# Mutating an antibody Fv against a DUF3874 domain-containing protein

The target, from Segatella copri: MDKKFEQISPIKQCFLQVFEPASTPEMGEYLMAAAIFDILKQKFGSSLQVSRIQKLGRELQNIEGLKNQRTRFGTEYLVVRK

The starting antibody: VH: EVQLVQSGAEVKKPGASVKVSCKASGYNILYHLIYWVRQAPGQGLEWIGEIFALLGLTNFNEKFKSRATLTVDTSTSTAYLELSSLRSEDTAVYYCARGYNMDYWGQGTLVTVSS VL: DIQMTQSPSSLSASVGDRVTITCKASQNVDDYLAWFQQKPGKAPKGLIYSASILQSGVPSRFSGSGSGTDFTLTISSLQPEDFATYYCQQSGGSEDTFGQGTKVEIK

In silico complex, binder last:
């Protein structure tokens, strides 16, 4: 049996506990990566295992169905808050 | 629901300053950009600048950079635009708007600059 | 900065008409282009962002297209409530700029 287990990174796991990708703007809101990072740090602290927004951004880019847009202050992601 | 409620109309003399407030409710003002846009009577829209309170970052239309100040008071959930050295050409309705896509707008604040 | 030129400056059309408004950027703005509607005495309302994506609650008769420097807003079947001024806005450069506006009048 050739099942592969894909390990979800700690920060992706933390993100998915708080947020889910929104398919349309009507379902959710755009949030800056910095805002997402601040919310996750407040909830998980050191368990988040990320000290830099850039690592969060790289992990979020790998989430299927998570739409984004660039701003002058960073990337925003279209999310629904659980 | 998200709301942006702006301060009332102002009448100013040339050379004075004005400070327009924009009180946000229904969301955390730290986590979303606030844009400032103005519209002179009978004219189009003109972008003034933007602020992201969480990181303390601002960006301005170069035309206003030397005269405009953008701030956010998180304890009152209020954004401010201060414009100094007013001239008659600054007579306009001033708007705040939330988010990169400007999906929510304040009702506007008329600032009249006259001698 | 990036200049945005809208065409036409104004137009008159009948209910049911297809209306097309164009916007040209002086430099490439990729798809960082939005469209706004403004009725007299009101704040602007977002219609389209990222050149072609409808904002929440915007009727499907509105559509946007284009990328780079040439963009189009289309209203497929004009309704009485579409009487307004329309603005494009770019956010691809270091500053945002708006087009000068297109006034749509209903005959």
């Amino acid at each position: 049996m050739d099942k592969k287990f894909e390990q979800i990174s700690p920060i992706k796991q933390c993100f998915l506990q708080v947020f889910e990708p929104a398919s349309t703007p009507e379902m959710g809101e755009y949030l800056m990566a910095a805002a997402i990072f601040d919310i996750l740090k407040q909830k998980f602290g050191s368990s988040l295992q990320v000290s830099r927004i850039q690592k969060l951004g790289r992990e979020l880019q790998n989430i299927e169905g998570l739409k984004n847009q660039r701003t002058r202050f960073g990337t925003e992601y279209l999310v629904v808050r659980k | 629901e998200v709301q942006l409620v702006q301060s009332g109309a102002e009448v100013k003399k040339p050379g004075a300053s004005v400070k327009v407030s924009c009180k946000a409710s229904g969301y955390n003002i730290l986590y979303h950009l606030i844009y400032w846009v103005r519209q002179a009577p009978g004219q189009g829209l003109e972008w003034i600048g933007e602020i992201f309170a969480l990181l303390g970052l601002t960006n301005f239309n170069e035309k206003f950079k030397s005269r405009a100040t953008l701030t956010v008071d998180t304890s009152t959930s209020t954004a401010y635009l201060e414009l100094s050295s007013l001239r008659s050409e600054d007579t306009a309705v001033y708007y705040c708007a939330r988010g990169y896509n400007m999906d929510y707008w304040g009702q506007g604040t008329l600032v009249t600059v006259s001698s | 900065d990036i200049q945005m030129t809208q065409s036409p400056s104004s137009l008159s059309a009948s209910v049911g008409d297809r209306v097309t408004i164009t916007c040209k950027a002086s430099q490439n703005v990729d798809d960082y282009l939005a469209w706004f509607q403004q009725k007299p005495g009101k704040a602007p309302k977002g219609l389209i962002y990222s050149a072609s994506i409808l904002q929440s609650g915007v009727p499907s008769r509105f559509s946007g297209s284009g990328s780079g420097t040439d963009f189009t807003l289309t209203i497929s079947s004009l309704q009485p409530e579409d009487f307004a001024t329309y603005y494009c806005q770019q956010s691809g450069g270091s500053e945002d700029t708006f087009g000068q506006g297109t006034k749509v009048e209903i005959k």

The site combines a helical patch around target A34, A35 and D38, strands carrying M32 and T71, and a loop bearing R72 and F73. The heavy chain covers the patch and F73, the light chain reaches P25, E26 and Y30, and both meet R72. Numbering runs sequentially along each chain.

The structures and binding effects described here, however plausible, are predictions and not measurements. Each mutant is built on the running best, initially the starting antibody.

## Light-chain Y49N and L54Y

Framework Y49 packs against target P25 and Y30 and hydrogen-bonds to Y30, while L54 grazes P25. The predicted result against the running best is a tie, so neither mutation is kept.

N49 only brushes target Q69, and Y54 makes no lasting contact. The lost contacts appear dispensable.

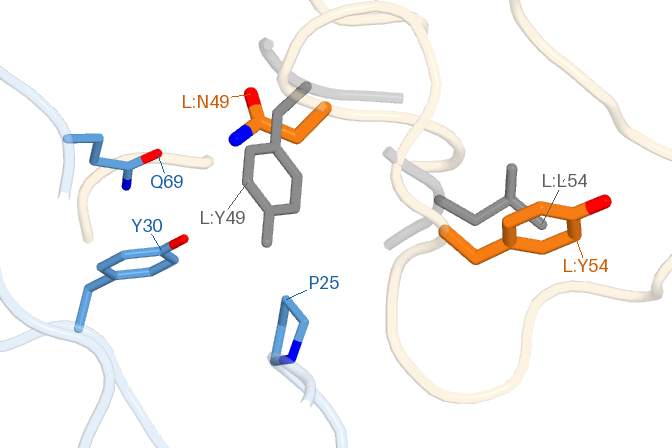
Light-chain Y49N and L54Y near target P25, Y30 and Q69, with old side chains gray, new ones orange and target residues blue. These views use one predicted model apiece and draw its polar contacts as dashes; the text goes by what most predictions agree on, which may be fewer bonds.

## Heavy-chain E50Y

E50 forms a salt bridge with target R72 and packs against F73. The expectation is that E50Y weakens binding greatly.

The mutant has no reliable pose. Tyrosine probably costs R72 a countercharge while crowding the loop.

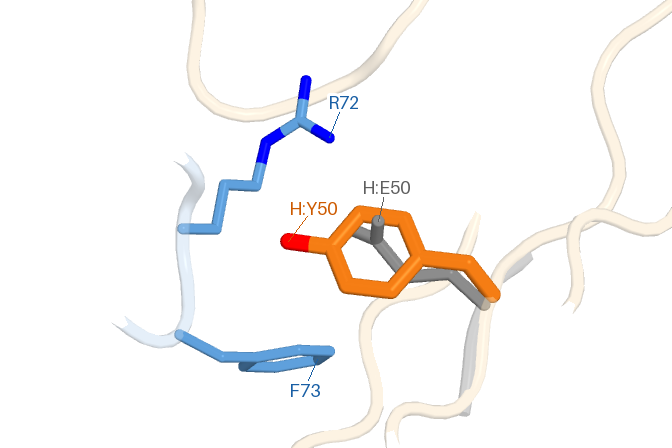
Heavy-chain E50Y, laid onto the earlier pose, with target R72 and F73.

## Heavy-chain L55I, light-chain G93L and E95D

L55 rests on target A34, while G93 and E95 hydrogen-bond to R72 through their backbones. Following these mutations, the antibody is predicted to bind less tightly.

Its placement is uncertain. Replacing flexible glycine may distort the loop holding R72, but any of the three could be responsible.

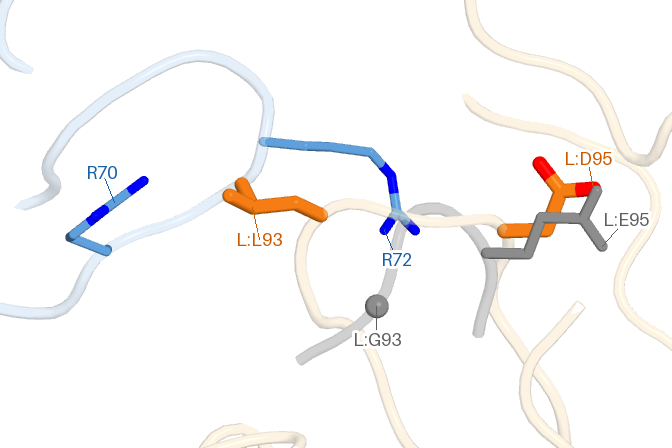
Light-chain G93L and E95D with target R70 and R72.

## Heavy-chain E50W

Tryptophan now replaces the glutamate that pairs with target R72 and touches F73. On this prediction, E50W would make binding much weaker.

Again no dependable pose emerges. Both aromatic replacements suggest that a large neutral ring cannot stand in for this carboxylate.

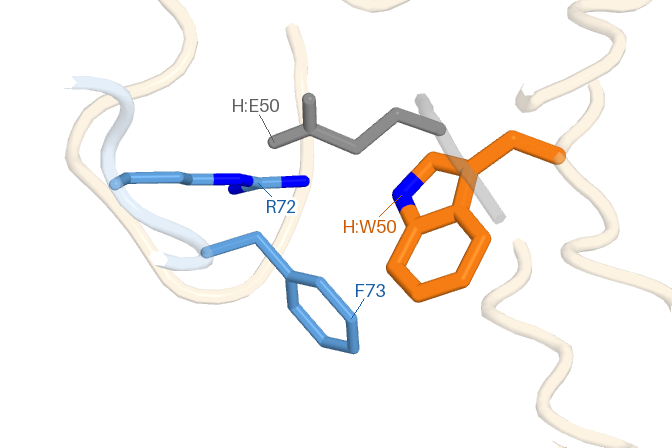
Heavy-chain E50W with target R72 and F73.

## Heavy-chain F52W and N59H, light-chain G93S

F52 lies against target M32, A34 and F73, N59 touches F73, and the G93 backbone bonds to R72. Carrying these mutations, the antibody is predicted to be a weaker binder.

All three positions keep their contacts. H59 also reaches target R72, and heavy-chain H32 packs on target E29. However, heavy-chain Y100 leaves target Q69 and light-chain E95 loses its backbone bond to R72, so larger side chains may be unsettling the fit.

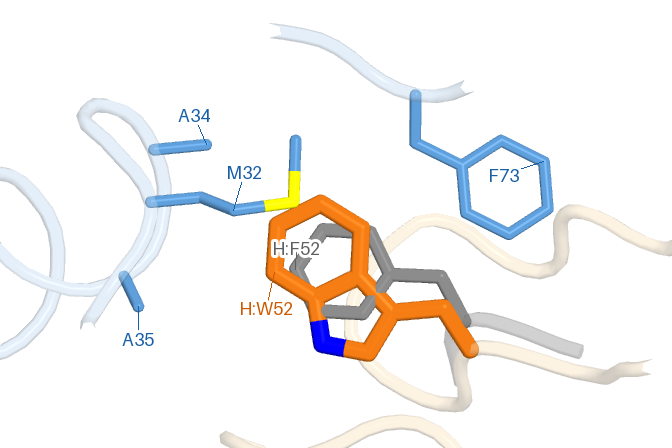
Heavy-chain F52W with target M32, A34, A35 and F73.

## Heavy-chain L54W and R98K, light-chain G93T

L54 sits on target A34, A35 and D38, R98 grazes E29, and the G93 backbone bonds to R72. The predicted advantage goes to the running best, by a wide margin.

The mutant cannot be placed with confidence. Tryptophan may be too bulky against the helix, though its effect is not isolated.

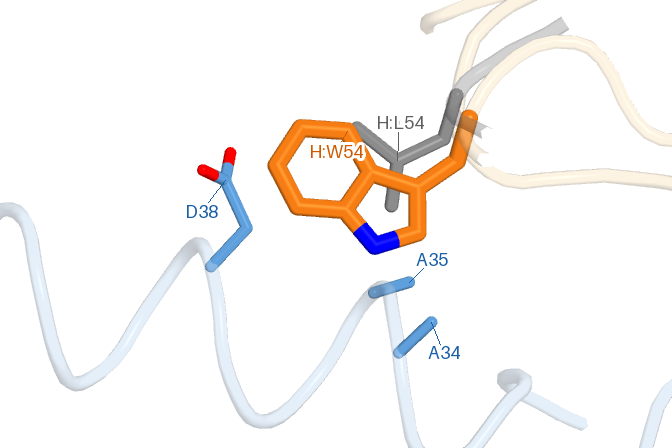
Heavy-chain L54W with target A34, A35 and D38.

## Heavy-chain Y100E

Y100, in CDR-H3, packs against target Q69 and T71. The forecast is that Y100E weakens binding.

E100 lies against target E76, bringing negative charges together. Repulsion, along with the loss of the ring, is the likely cause.

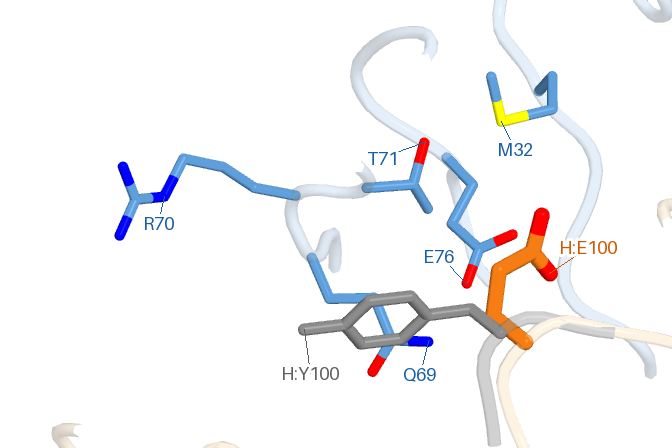
Heavy-chain Y100E with target M32, Q69, R70, T71 and E76.

## Light-chain S56L

S56 touches target E26 and hydrogen-bonds to its backbone. Following S56L, the antibody is expected to bind about as tightly as the running best, which stays.

Leucine keeps the packing without the hydrogen bond, suggesting that the bond contributes little.

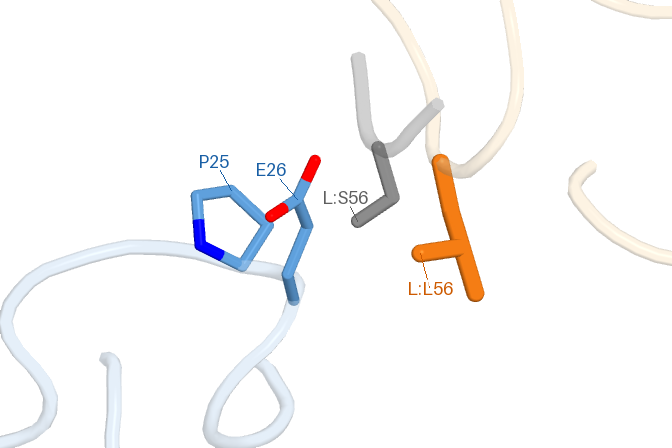
Light-chain S56L with target P25 and E26.

## Heavy-chain L54Y, light-chain S50L and D96Q

L54 covers target A34, A35 and D38, S50 skims Q69, and D96 forms a salt bridge with R72. On this prediction, the mutations would make binding far weaker.

No trustworthy pose is found. Crowding the helix and removing a countercharge for R72 are both plausible causes.

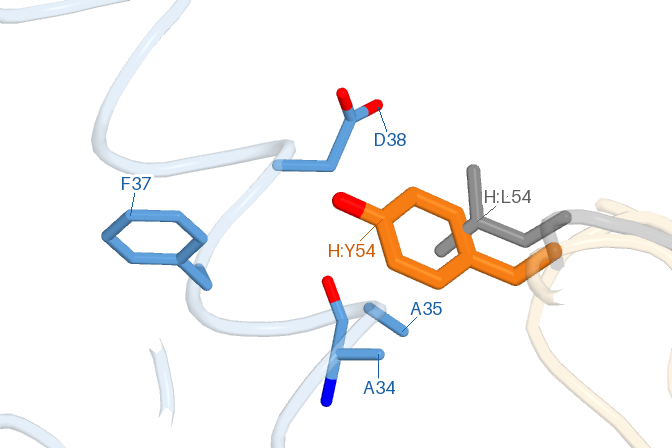
Heavy-chain L54Y, laid onto the earlier pose, with target A34, A35, F37 and D38.

## Heavy-chain Y31A and L57V

Y31 packs on target A35, D38 and I39 and hydrogen-bonds to D38, while L57 touches F73. Carrying both mutations, the antibody is predicted to be a much weaker binder.

Its pose is unresolved. Both side chains shrink, probably giving up packing, and alanine cannot supply tyrosine's hydrogen bond.

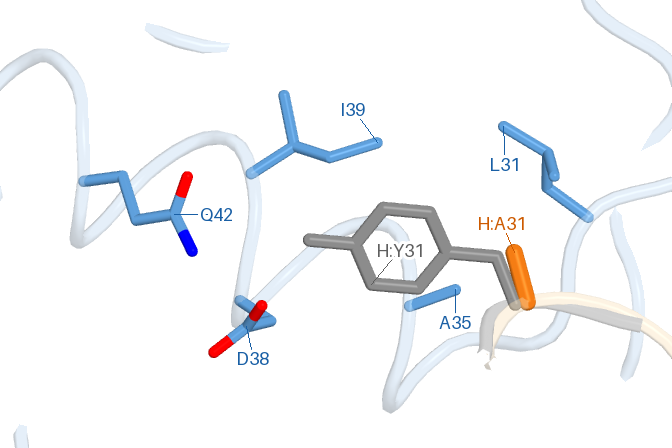
Heavy-chain Y31A, laid onto the earlier pose, with target L31, A35, D38, I39 and Q42.

## Heavy-chain I34V and F52Y

I34 has no stable target contact, while F52 packs on target M32, A34 and F73. The predicted advantage goes to the mutant, which becomes the running best.

V34 also stays clear of the target. Y52 keeps M32 and F73 but loses A34, and heavy-chain Y100 loses target Q69. These contacts do not explain the gain, and neither mutation can be credited alone.

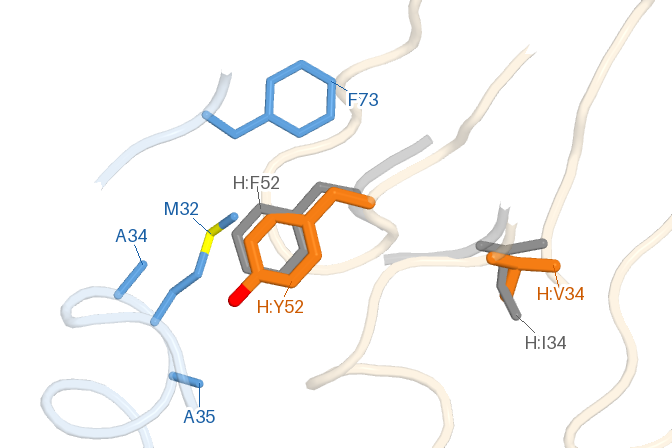
Heavy-chain F52Y and I34V with target M32, A34, A35 and F73.

## Heavy-chain L33W and Y52R, light-chain S94Y

L33 and Y52 both pack on target M32 and F73, and the S94 backbone bonds to R72. The expectation is that these mutations weaken binding severely.

The complex has no convincing pose. Extra bulk and a positive charge may suit this hydrophobic patch poorly, though S94Y could also contribute.

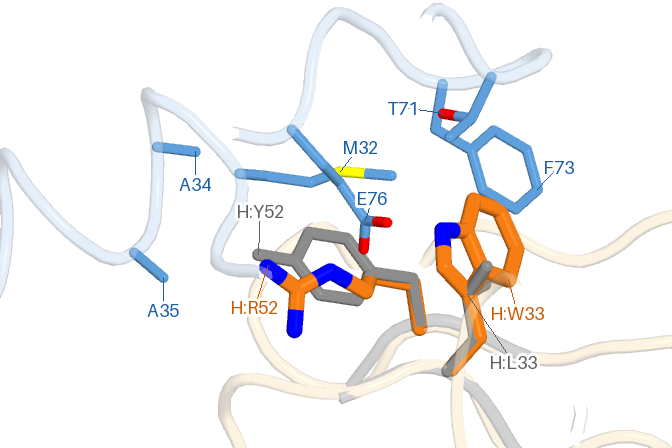
Heavy-chain Y52R and L33W, laid onto the earlier pose, with target M32, A34, A35, T71, F73 and E76.

## Heavy-chain Y35H

Y35 makes only glancing contact with target R72. Following Y35H, the antibody is predicted to bind about as tightly as before, and the mutation is not kept.

H35 has no persistent target contact, so the original touch probably matters little.

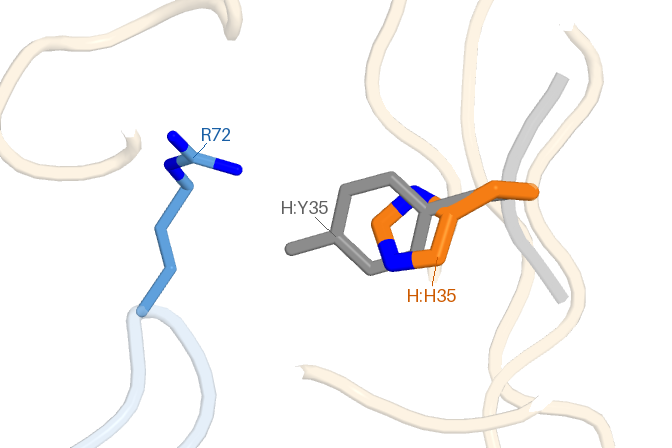
Heavy-chain Y35H with target R72.

## Heavy-chain Y100H

In the running best, Y100 packs against target T71. On this prediction, Y100H would make binding stronger, and it is carried forward.

H100 keeps that packing, while light-chain S56 loses its hydrogen bond to target E26. No new contact explains the gain. A smaller ring without a negative charge may simply fit better near target E76.

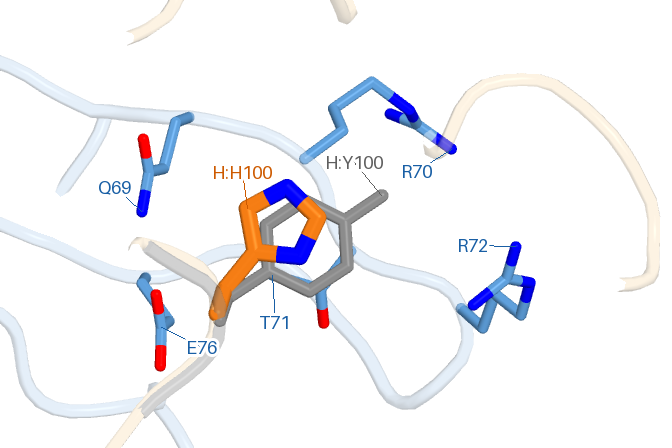
Heavy-chain Y100H with target Q69, R70, T71, R72 and E76.

## Heavy-chain H100S, light-chain S91Y

H100 rests on target T71, and S91 grazes R72. Carrying both mutations, the antibody is predicted to be a weaker binder than the running best.

S100 trades its packing for hydrogen bonds to target Q69 and E76, while Y91 still only grazes R72. The ring may be worth more than those bonds, although S91Y confounds the comparison.

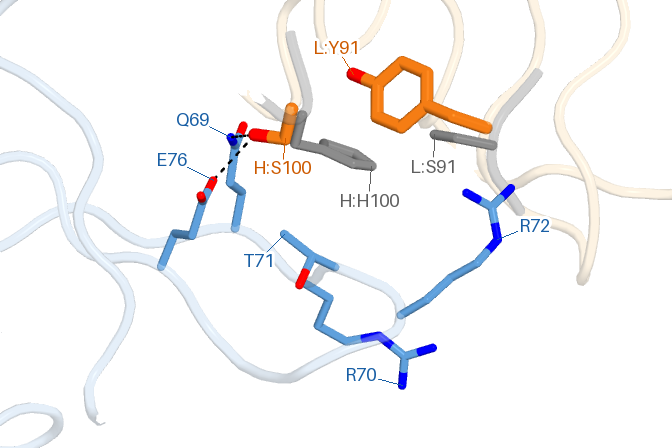
Heavy-chain H100S and light-chain S91Y with target Q69, R70, T71, R72 and E76.

## Heavy-chain L55M and R98Q, light-chain Y32D

L55 touches target A34, R98 now has no regular target contact, and Y32 packs on R70. The predicted advantage lies with the running best.

M55 retains A34, Q98 stays off the target, and D32 gains a salt bridge to R70. The contacts leave the decline unexplained. R98 might support the shape of CDR-H3.

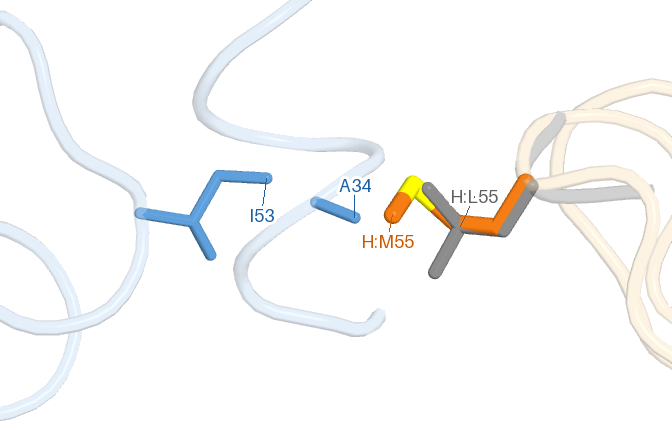
Heavy-chain L55M with target A34 and I53.

## Heavy-chain L54I and N59D, light-chain S56R

L54 packs on target A34, A35 and D38, N59 on F73, and S56 on E26. The forecast is that these mutations weaken binding.

I54 keeps its contacts, D59 adds a salt bridge to target R72, and R56 hydrogen-bonds to the backbone of target P25, E26 and G28. Meanwhile heavy-chain L33 loses target M32, heavy-chain L55 shifts from target A34 to M32, and light-chain E95 loses its bond to R72. These disturbances may outweigh the new polar contacts.

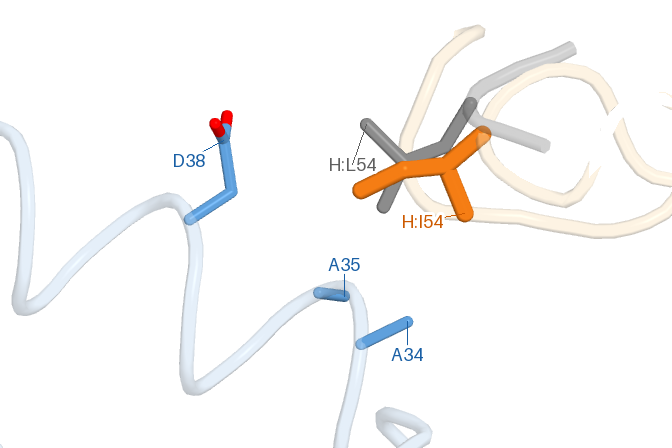
Heavy-chain L54I with target A34, A35 and D38.

## Light-chain D30K, Y32Q and G92Y

Y32 packs against target R70, while D30 and G92 have no sustained target contact. Following these mutations, the antibody is predicted to bind more tightly, and all three are kept.

Q32 only brushes R70, and K30 and Y92 stay off the target. The contacts offer no explanation, though loop shape or overall charge could be involved.

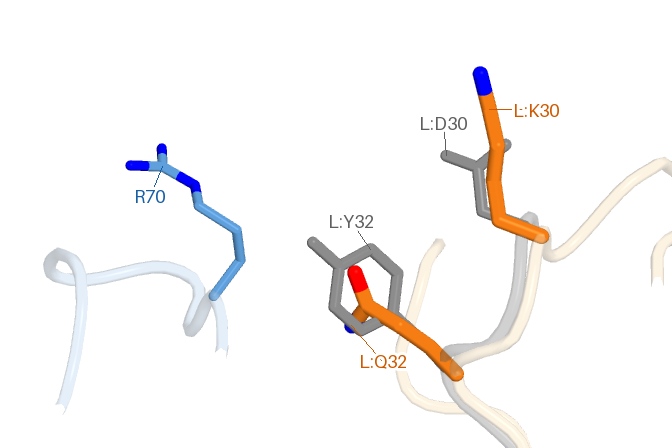
Light-chain Y32Q and D30K with target R70.

## The final design

The overall best carries heavy-chain I34V, F52Y and Y100H and light-chain D30K, Y32Q and G92Y. It is predicted to bind far better than the starting antibody, with a confidently modelled interface.

Its sequence: VH: EVQLVQSGAEVKKPGASVKVSCKASGYNILYHLVYWVRQAPGQGLEWIGEIYALLGLTNFNEKFKSRATLTVDTSTSTAYLELSSLRSEDTAVYYCARGHNMDYWGQGTLVTVSS VL: DIQMTQSPSSLSASVGDRVTITCKASQNVKDQLAWFQQKPGKAPKGLIYSASILQSGVPSRFSGSGSGTDFTLTISSLQPEDFATYYCQQSYGSEDTFGQGTKVEIK

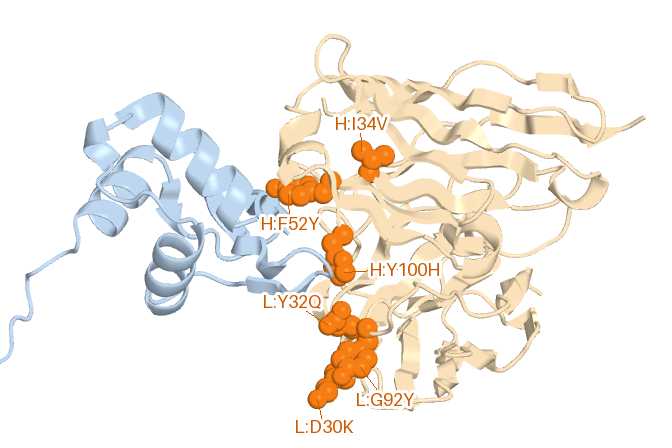
The final complex, with the target pale blue, the antibody pale orange and side chains that differ from the start as orange spheres.

## What this target wants from a binder

At target R72, the predictions favor an acidic surround: heavy-chain E50 and light-chain D96, supported by backbone hydrogen bonds from light-chain G93, S94 and E95. Avoid aromatic replacements for E50. Keeping G93 is prudent, although it is never changed alone.

Around target M32 and F73, they favor a ring at heavy-chain 52, tyrosine in the best design, with heavy-chain L33, L57 and N59 against F73. On the helix, they favor heavy-chain Y31 for packing and hydrogen bonds to target D38 and Q42, alongside compact, hydrophobic heavy-chain L54 and L55. Mutants with large rings at heavy-chain 54 fare very poorly, though always with other mutations present.

Beside target T71, they favor histidine at heavy-chain 100 and disfavor an acid facing target E76. Light-chain 49 and 56 and heavy-chain 35 appear more tolerant. Throughout, preserving the central fit looks more useful than adding salt bridges or hydrogen bonds, which do not by themselves ensure stronger predicted binding.